Side-chain changes in a minibinder against an ester cyclase

The target was an ester cyclase from Myxococcia, or possibly one domain of it. Its binding site combined a largely hydrophobic surface of helices and loops with strands carrying more polar side chains.

Target sequence: MGPPLRGYTESREAAGARYPESVERALEGEESVMLSPIECVKKVVECDNGRDAAGYRAILHDDYRAYVHGKEHSVGAEAEVATIEAWWKAASDVHLEILDVVETDGLVTLRYTLSGTNDGDLFGMPASGKKFHVENCTLLRVIDGKVQSAHRYSDTLGLMTQLGAMPGSD

Starting binder, 72 residues: SLRLRDPPKRREYEARAREILDRLLDLFAFAQPGDDPEATRAERERLSSELEEILRELGIPPSEVYSLDPDR

In silico complex, binder last:
């Protein structure tokens, strides 16, 4: 039986019929859609690692804001997607590994590693061919099952040193 | 090559080196896909060259650039 009625209409009550159990389960499945703050943040990491730009975009509020080291980095969800896509091109094997996820009242603290091989252009820096591995911490505000903002704190000196982008780097 | 033996002049070079290091880190940390890549590369190269010269004048090996942070 296909999905006949999606609700508990009065016409079915008059006939005394009941919906098939499979239809009832489908309707219940549609009602359990909102991700918890932790699930939302884990899904962000999953989409990044899976190169799922559309899934990543879907988890962000339209007016999403990114902050780096206390300063606004970008405004808008599309700008954030463009940033992670640039990282995918700069390091085809880039990977985020979650170390800690802690949530209170919709604020999620995510501690994670960022690793990969710089095999592509990185914001105007030619591919170095070097491997990198650094730890980041990002605080994410989740509202209504989507990310409203993120504040990233990263080991920028360590990353640039590993990529040979600092004076005296080999 | 200038060797810095004057304490006030040496402190001036150290402060400039720290400023350049911070600007290099910021240039990387705030890079965006929409930035002009040629302008970004040119600025990074200019800052790196100045930092290398100052480190040489200070007698600081480039591999020890972290020594510019007095609170390290």
């Amino acid at each position: 039986m296909g999905p006949p009625l999606r609700g508990y209409t009065e016409s079915r009550e008059a006939a005394g019929a009941r919906y098939p159990e499979s239809v009832e389960r489908a309707l219940e499945g549609e009602e359990s859609v909102m991700l918890s703050p932790i699930e939302c943040v884990k899904k962000v990491v999953e989409c990044d690692n899976g190169r799922d730009a559309a899934g990543y975009r879907a988890i962000l509020h339209d007016d999403y804001r990114a902050y780096v080291h206390g300063k606004e980095h970008s405004v808008g969800a599309e700008a954030e997607v463009a940033t992670i896509e640039a990282w995918w091109k700069a390091a085809s094997d880039v990977h985020l590994e979650i170390l800690d996820v802690v949530e209170t009242d919709g604020l999620v603290t995510l501690r994670y590693t960022l690793s990969g091989t710089n095999d592509g252009d990185l914001f105007g820096m030619p591919a170095s061919g070097k491997k990198f591995h650094v730890e980041n911490c990002t605080l994410l505000r989740v509202i209504d099952g989507k990310v409203q903002s993120a504040h990233r704190y990263s080991d920028t000196l360590g990353l640039m040193t590993q990529l040979g982008a600092m004076p005296g780097s080999d | 090559s200038l060797r810095l033996r004057d304490p006030p002049k040496r402190r001036e070079y150290e402060a400039r080196a720290r400023e350049i290091l911070d600007r290099l880190l910021d240039l990387f940390a705030f890079a965006q896909p929409g930035d002009d890549p040629e302008a970004t590369r040119a600025e990074r190269e200019r800052l790196s060259s100045e930092l290398e010269e100052i480190l040489r004048e200070l007698g600081i090996p480039p591999s020890e650039v972290y020594s510019l942070d007095p609170d390290r």

All structures and outcomes here were computed, and none was tested by experiment. Target residues are always labelled as such, and all others belong to the binder.

At the start, the binder's first helix laid Leu25, Phe28 and Phe30 on the site, and Asp26 formed a salt bridge with target Lys71. In the following loop, the Ala31 backbone hydrogen-bonded to target His73, while the second helix lay against target Met125 and Pro167. Each trial modified the best design so far, called the reference, and was compared with it.

The first trial put leucine in place of Gln32, a loop residue that rested on target His73 and hydrogen-bonded to its backbone. The design came out level in the prediction and was not kept. Leucine lost the hydrogen bond but still touched the histidine, and Phe28 reached target Trp87, so the bond appeared dispensable.

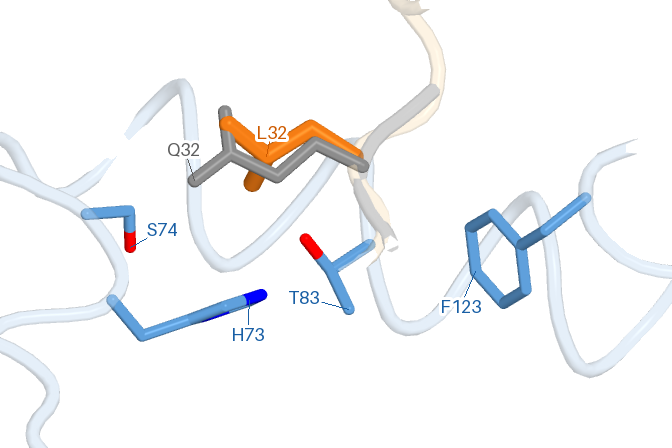
Leucine (orange) in place of Gln32 (gray), with target His73, Ser74, Thr83 and Phe123 in blue. In every panel, a dashed line is a polar contact in that particular model; the text follows the consensus of the predictions, so the two can differ.

Next came serine in place of Leu25, which lay against target Thr156 and Leu157, and valine in place of Thr40, which grazed target Phe123 from the second helix. The pair was expected to reduce affinity. Ser25 kept the same neighbours and Val40 met target Gly124. A small polar serine probably covered its patch less well, though the two changes were not separated.

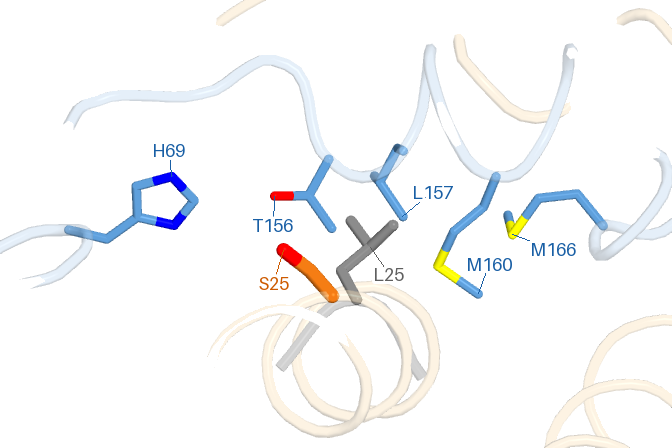
Serine in place of Leu25, near target Thr156, Leu157 and Met160.

The third trial placed valine in place of Ile20, a first-helix residue with no lasting target contact. This design came out ahead in the prediction and became the reference. Val20 also stayed clear of the target, but Leu24, one turn along, now met target Met160. The smaller side chain may have let the helix settle differently.

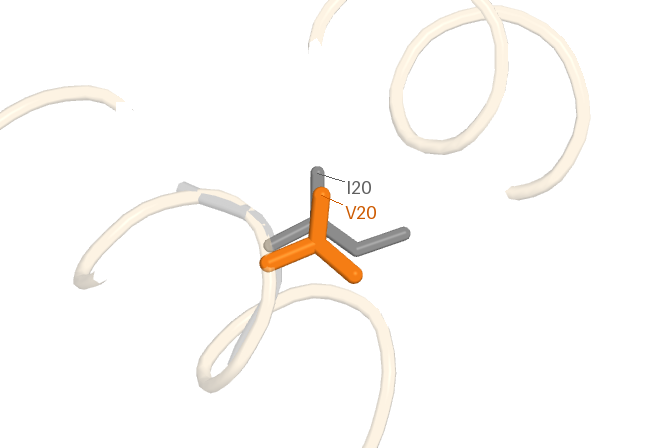
Valine in place of Ile20, with no target residue near enough to draw.

Leucine was then tried in place of Arg41, which brushed target Gly124 and Pro126 from the second helix. Predicted affinity was about unchanged, and arginine stayed. Leu41 sat more fully on the proline, apparently to little benefit.

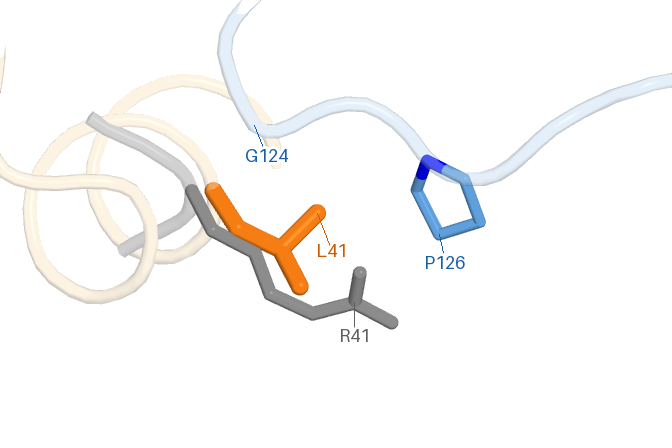
Leucine in place of Arg41, beside target Gly124 and Pro126.

The fifth trial combined asparagine in place of Leu24, valine in place of Phe28, histidine in place of Gln32 and tyrosine in place of Pro33. Leu24 had touched target Met160 and Pro167, and Phe28 had nestled among target Leu122, Met125, Thr156, Leu159 and Met160. Gln32 had held target His73, while Pro33 had met target Ala82, Thr83 and Phe123. The variant came out far behind in the prediction and could not be placed reliably on the target. Lost hydrophobic bulk and a looser loop were plausible causes, but no single change could be blamed.

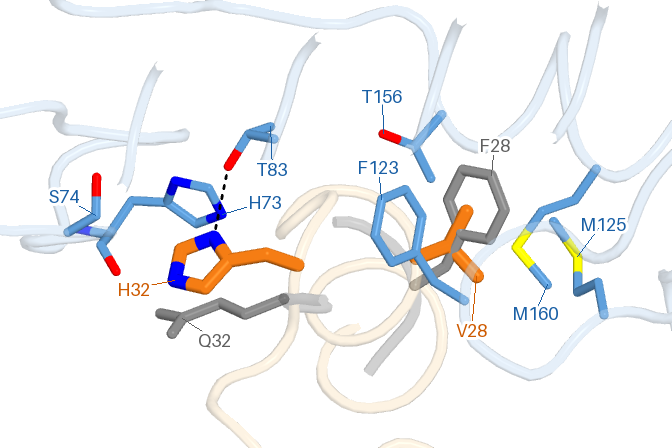
Valine in place of Phe28 and histidine in place of Gln32, with target His73, Phe123, Met125 and Met160.

Glutamine in place of Leu24, the neighbour of target Met160 and Pro167, followed on its own. It was expected to reduce affinity. Gln24 only skimmed target Met160 and Met166, suggesting that these greasy methionines were better matched by a hydrocarbon than by an amide, which is costly to remove from water.

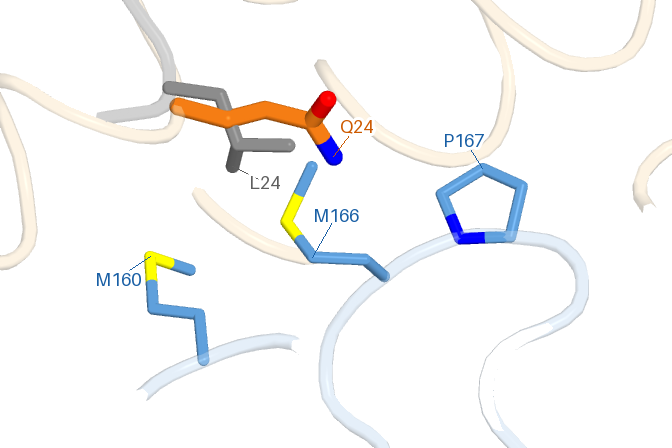
Glutamine in place of Leu24, with target Met160, Met166 and Pro167.

The seventh trial put leucine in place of Phe30, which lay on target Val68, Lys71 and His73, and again leucine in place of Gln32, beside that histidine. The pair came out ahead in the prediction and joined Val20 in the reference. Both leucines kept the old neighbours, Asp26 regained its salt bridge to target Lys71, and Ser48 met target Pro167. Leu32 alone had been neutral in the starting design, so the smaller Leu30 may have suited the strand surface better, although it was never tried alone.

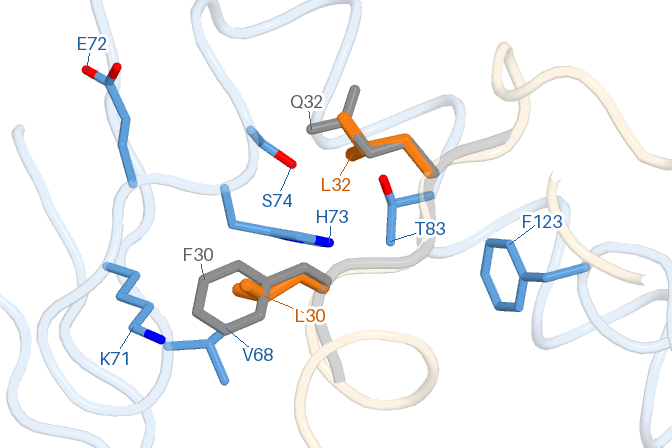
Leucines in place of Phe30 and Gln32, with target Val68, Lys71 and His73.

Serine then went in place of Arg41, which by now just grazed target Gly124. The prediction was essentially a tie, and the reference stood. Ser41 made no lasting contact, a further sign that this position contributed little.

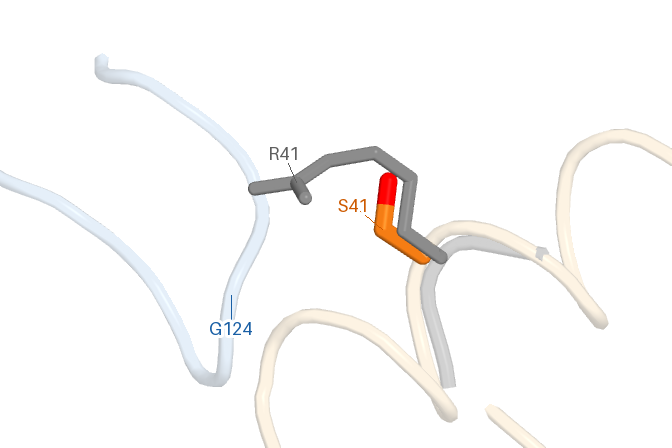
Serine in place of Arg41, near target Gly124.

The ninth trial introduced threonine in place of Leu25, tyrosine in place of Leu32, leucine in place of Pro33 and methionine in place of Val65. Leu25 had touched target Thr156 and Leu157, the latter shared with Val65 in the binder's tail. Leu32 had rested on target His73, and Pro33 on target Ala82, Thr83 and Phe123. Together the changes were expected to reduce affinity sharply. No dependable binding arrangement emerged, so contacts could not explain the loss, though the loop had again lost its proline.

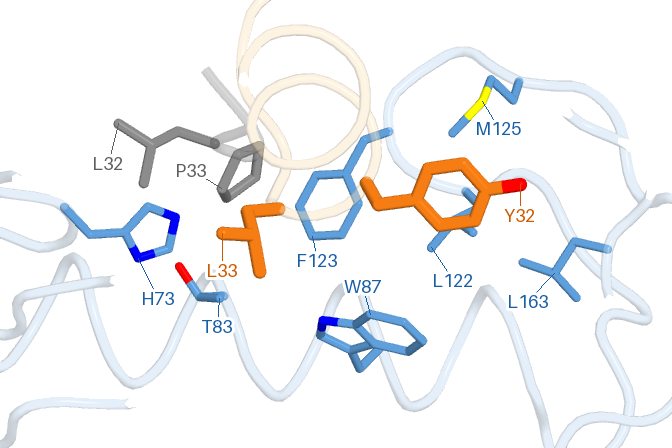
Tyrosine in place of Leu32 and leucine in place of Pro33, overlaid on the earlier pose near target His73, Trp87 and Phe123.

The tenth trial used histidine in place of Ala29, isoleucine in place of Leu32, tyrosine in place of Pro33 and serine in place of Glu52. Ala29 had faced target Thr156 from the first helix, Glu52 had met target Pro167 from the second, and the loop residues had the partners just described. This design came out far behind in the prediction, with its position on the target uncertain. Large rings at positions 29 and 33 may have crowded the interface.

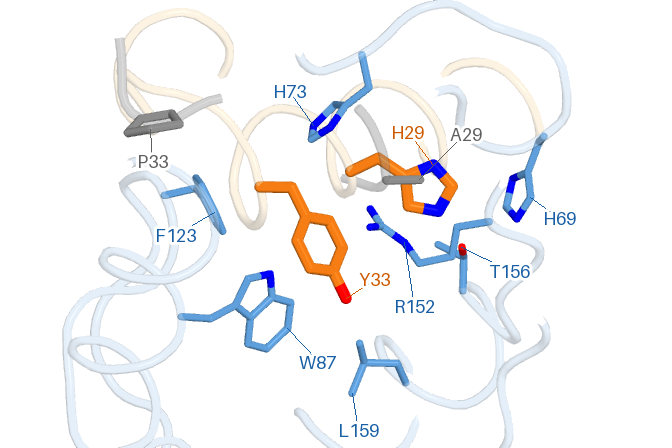
Tyrosine in place of Pro33 and histidine in place of Ala29, overlaid on the earlier pose near target Trp87, Phe123 and Thr156.

Next were aspartate in place of Leu30, which covered target Val68, Lys71 and His73, and phenylalanine in place of Leu32, also on that histidine. Reduced affinity was expected. Phe32 added contacts with target Ser74 and Ala79, while Asp30 took over the salt bridge to target Lys71 from Asp26. The design seemed to have given up hydrophobic contact at position 30 merely to exchange one charge pair for another.

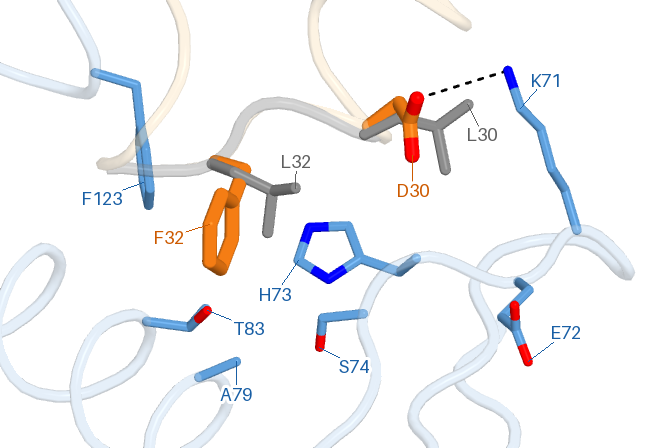
Aspartate in place of Leu30 and phenylalanine in place of Leu32, with target Lys71, His73, Ser74 and Ala79.

The twelfth trial set tyrosine in place of Leu25, against target Thr156 and Leu157. It came out behind in the prediction. Tyr25 additionally reached target Met160, but Phe28 lost target Leu122 and Pro62 lost target Gly168. The bulky ring may have shifted the binder enough to disturb contacts elsewhere.

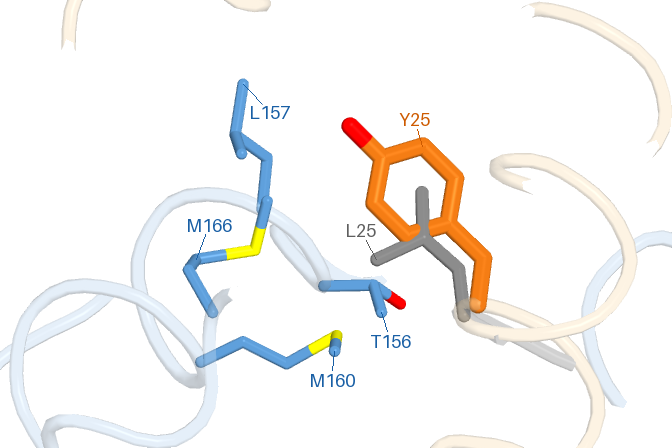
Tyrosine in place of Leu25, with target Thr156, Leu157, Met160 and Met166.

In the thirteenth trial, the second helix received methionine in place of Arg44, on target Met125, and valine in place of Ser48, on target Pro167. The tail received glutamate in place of Tyr66, which brushed target Leu157, and isoleucine in place of Leu68, which had no stable target partner. The set was expected to enhance affinity, and all four entered the reference. Each position kept its contact pattern, while Leu24 traded target Pro167 for target Met166. Nonpolar Met44 and Val48 plausibly suited their nonpolar partners better, but neither was tested separately.

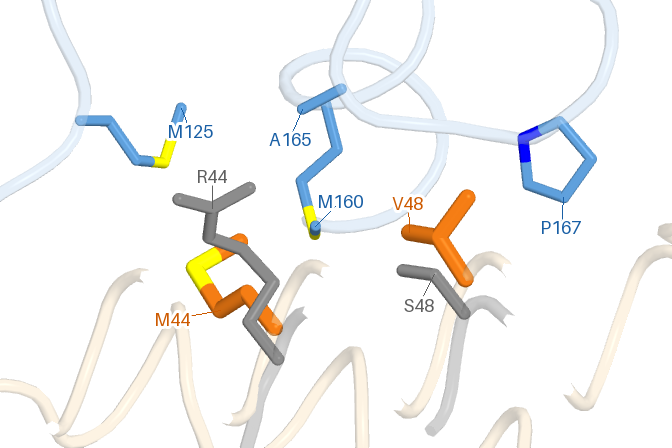
Methionine in place of Arg44 and valine in place of Ser48, with target Met125 and Pro167.

Alanine in place of Glu38, a second-helix residue clear of the target, was then paired with aspartate in place of Glu52, on target Pro167. Affinity was expected to stay about the same, and neither was kept. The shorter acid still reached the proline, and a renewed contact between Val65 and target Leu157 brought no evident gain.

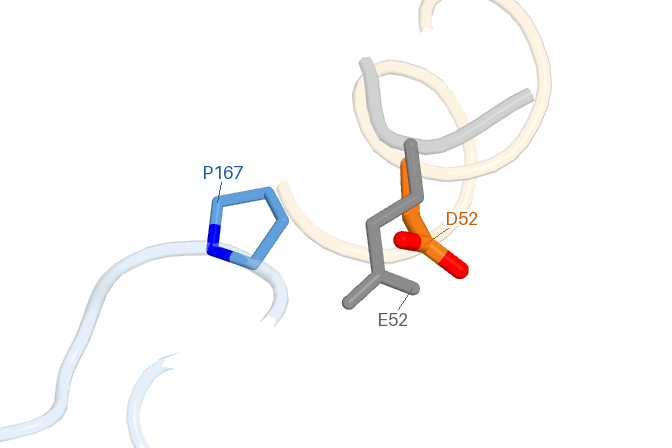
Aspartate in place of Glu52, beside target Pro167.

The fifteenth trial brought glycine in place of Ala17, tyrosine in place of Leu30, asparagine in place of Leu32 and tyrosine in place of Glu66. Ala17 lay off the interface in the first helix, Leu30 touched target Lys71 and His73, Leu32 shared that histidine, and Glu66 grazed target Leu157. In the prediction, the variant came out behind. Tyr30 hydrogen-bonded to the backbone of target Val68, Asn32 stayed on the histidine, and Tyr66 spread over target Leu157, Met166 and Pro167. Loss of the Asp26 salt bridge, or glycine's tendency to weaken helices, may have outweighed the added contacts.

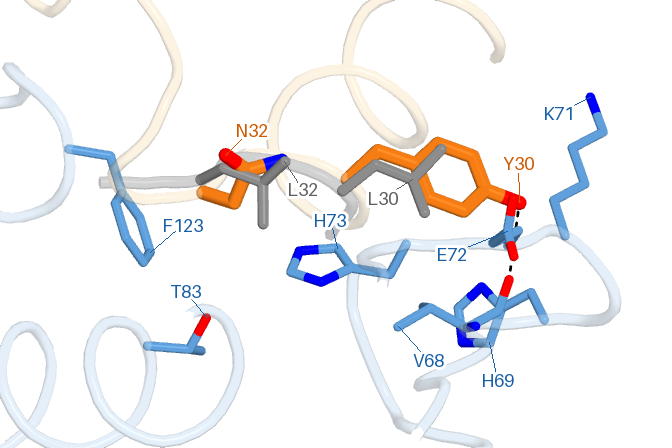
Tyrosine in place of Leu30 and asparagine in place of Leu32, with target Val68, Lys71 and His73.

Aspartate next went in place of Pro33, against target Ala82, Thr83 and Phe123, along with alanine in place of Val48, on target Pro167. A large reduction in affinity was expected. Ala48 kept its partner, but the loop sat differently, with Asp33 making backbone hydrogen bonds to target His73 and Thr83 and a salt bridge with target Arg152. Leu32 reached target Trp87 and Leu122, while Leu24, Phe28 and Leu30 lost target Met166, Leu122 and His73, respectively. The new bonds probably could not repay the disturbed packing and the cost of burying a charge.

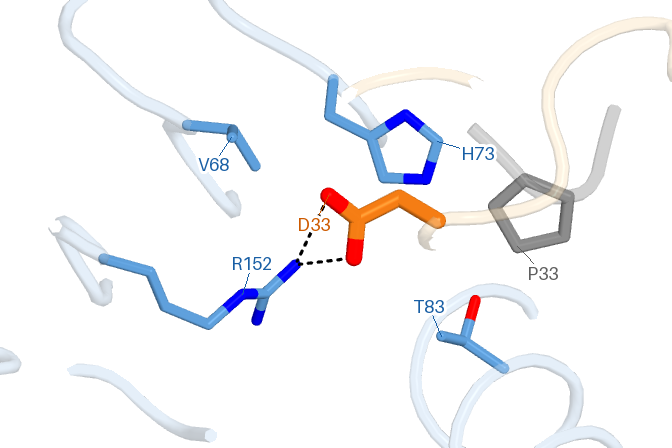
Aspartate in place of Pro33, with the old binder overlaid on the new pose near target His73, Thr83 and Arg152.

The seventeenth trial put tyrosine in place of Glu53 in the second helix and glutamate in place of Ser63 in the tail, both without lasting target contacts. It came out even in the prediction and was set aside. The new side chains did not engage the target either.

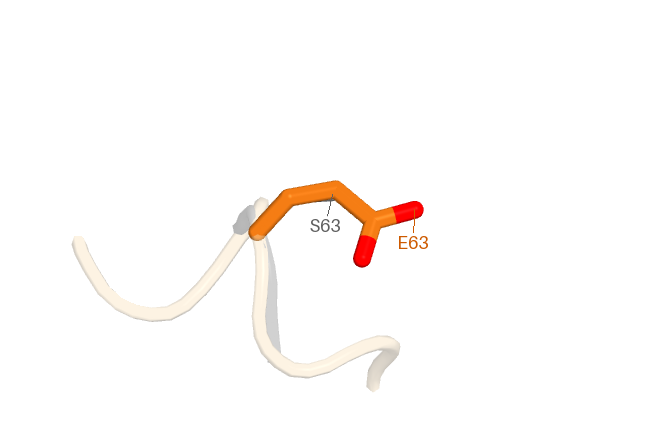
Glutamate in place of Ser63, with no target residue near enough to draw.

The best design overall came from the thirteenth trial and carried Val20, Leu30, Leu32, Met44, Val48, Glu66 and Ile68. It came out far ahead of the start in the prediction, with a confidently modelled interface.

Final sequence: SLRLRDPPKRREYEARAREVLDRLLDLFALALPGDDPEATRAEMERLVSELEEILRELGIPPSEVESIDPDR

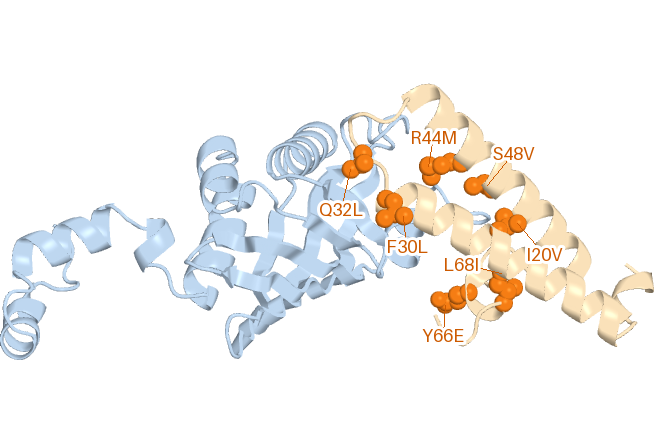
The final complex, with the target pale blue, the binder pale orange and the changed side chains as orange spheres.

For this target, the predictions favored a hydrophobic first-helix face, with Leu24 on target Met160 and Met166, Leu25 on target Thr156 and Leu157, and Phe28 among target Leu122, Met125, Leu159 and Met160. At the strands they favored Leu30 beside the salt bridge from Asp26 to target Lys71, with the Ala31 backbone bonded to target His73 and either glutamine or leucine at position 32. Nonpolar Met44 and Val48 appeared to suit target Met125 and Pro167, and Val20 helped without touching the target. The predictions disfavored a polar residue at position 24 and a bulky ring at 25 and, on evidence from combined changes only, polar residues at 25 or 30 and a smaller one at 28. They also favored keeping Pro33 against target Ala82, Thr83 and Phe123: it was never changed alone, but every design lacking it came out far behind.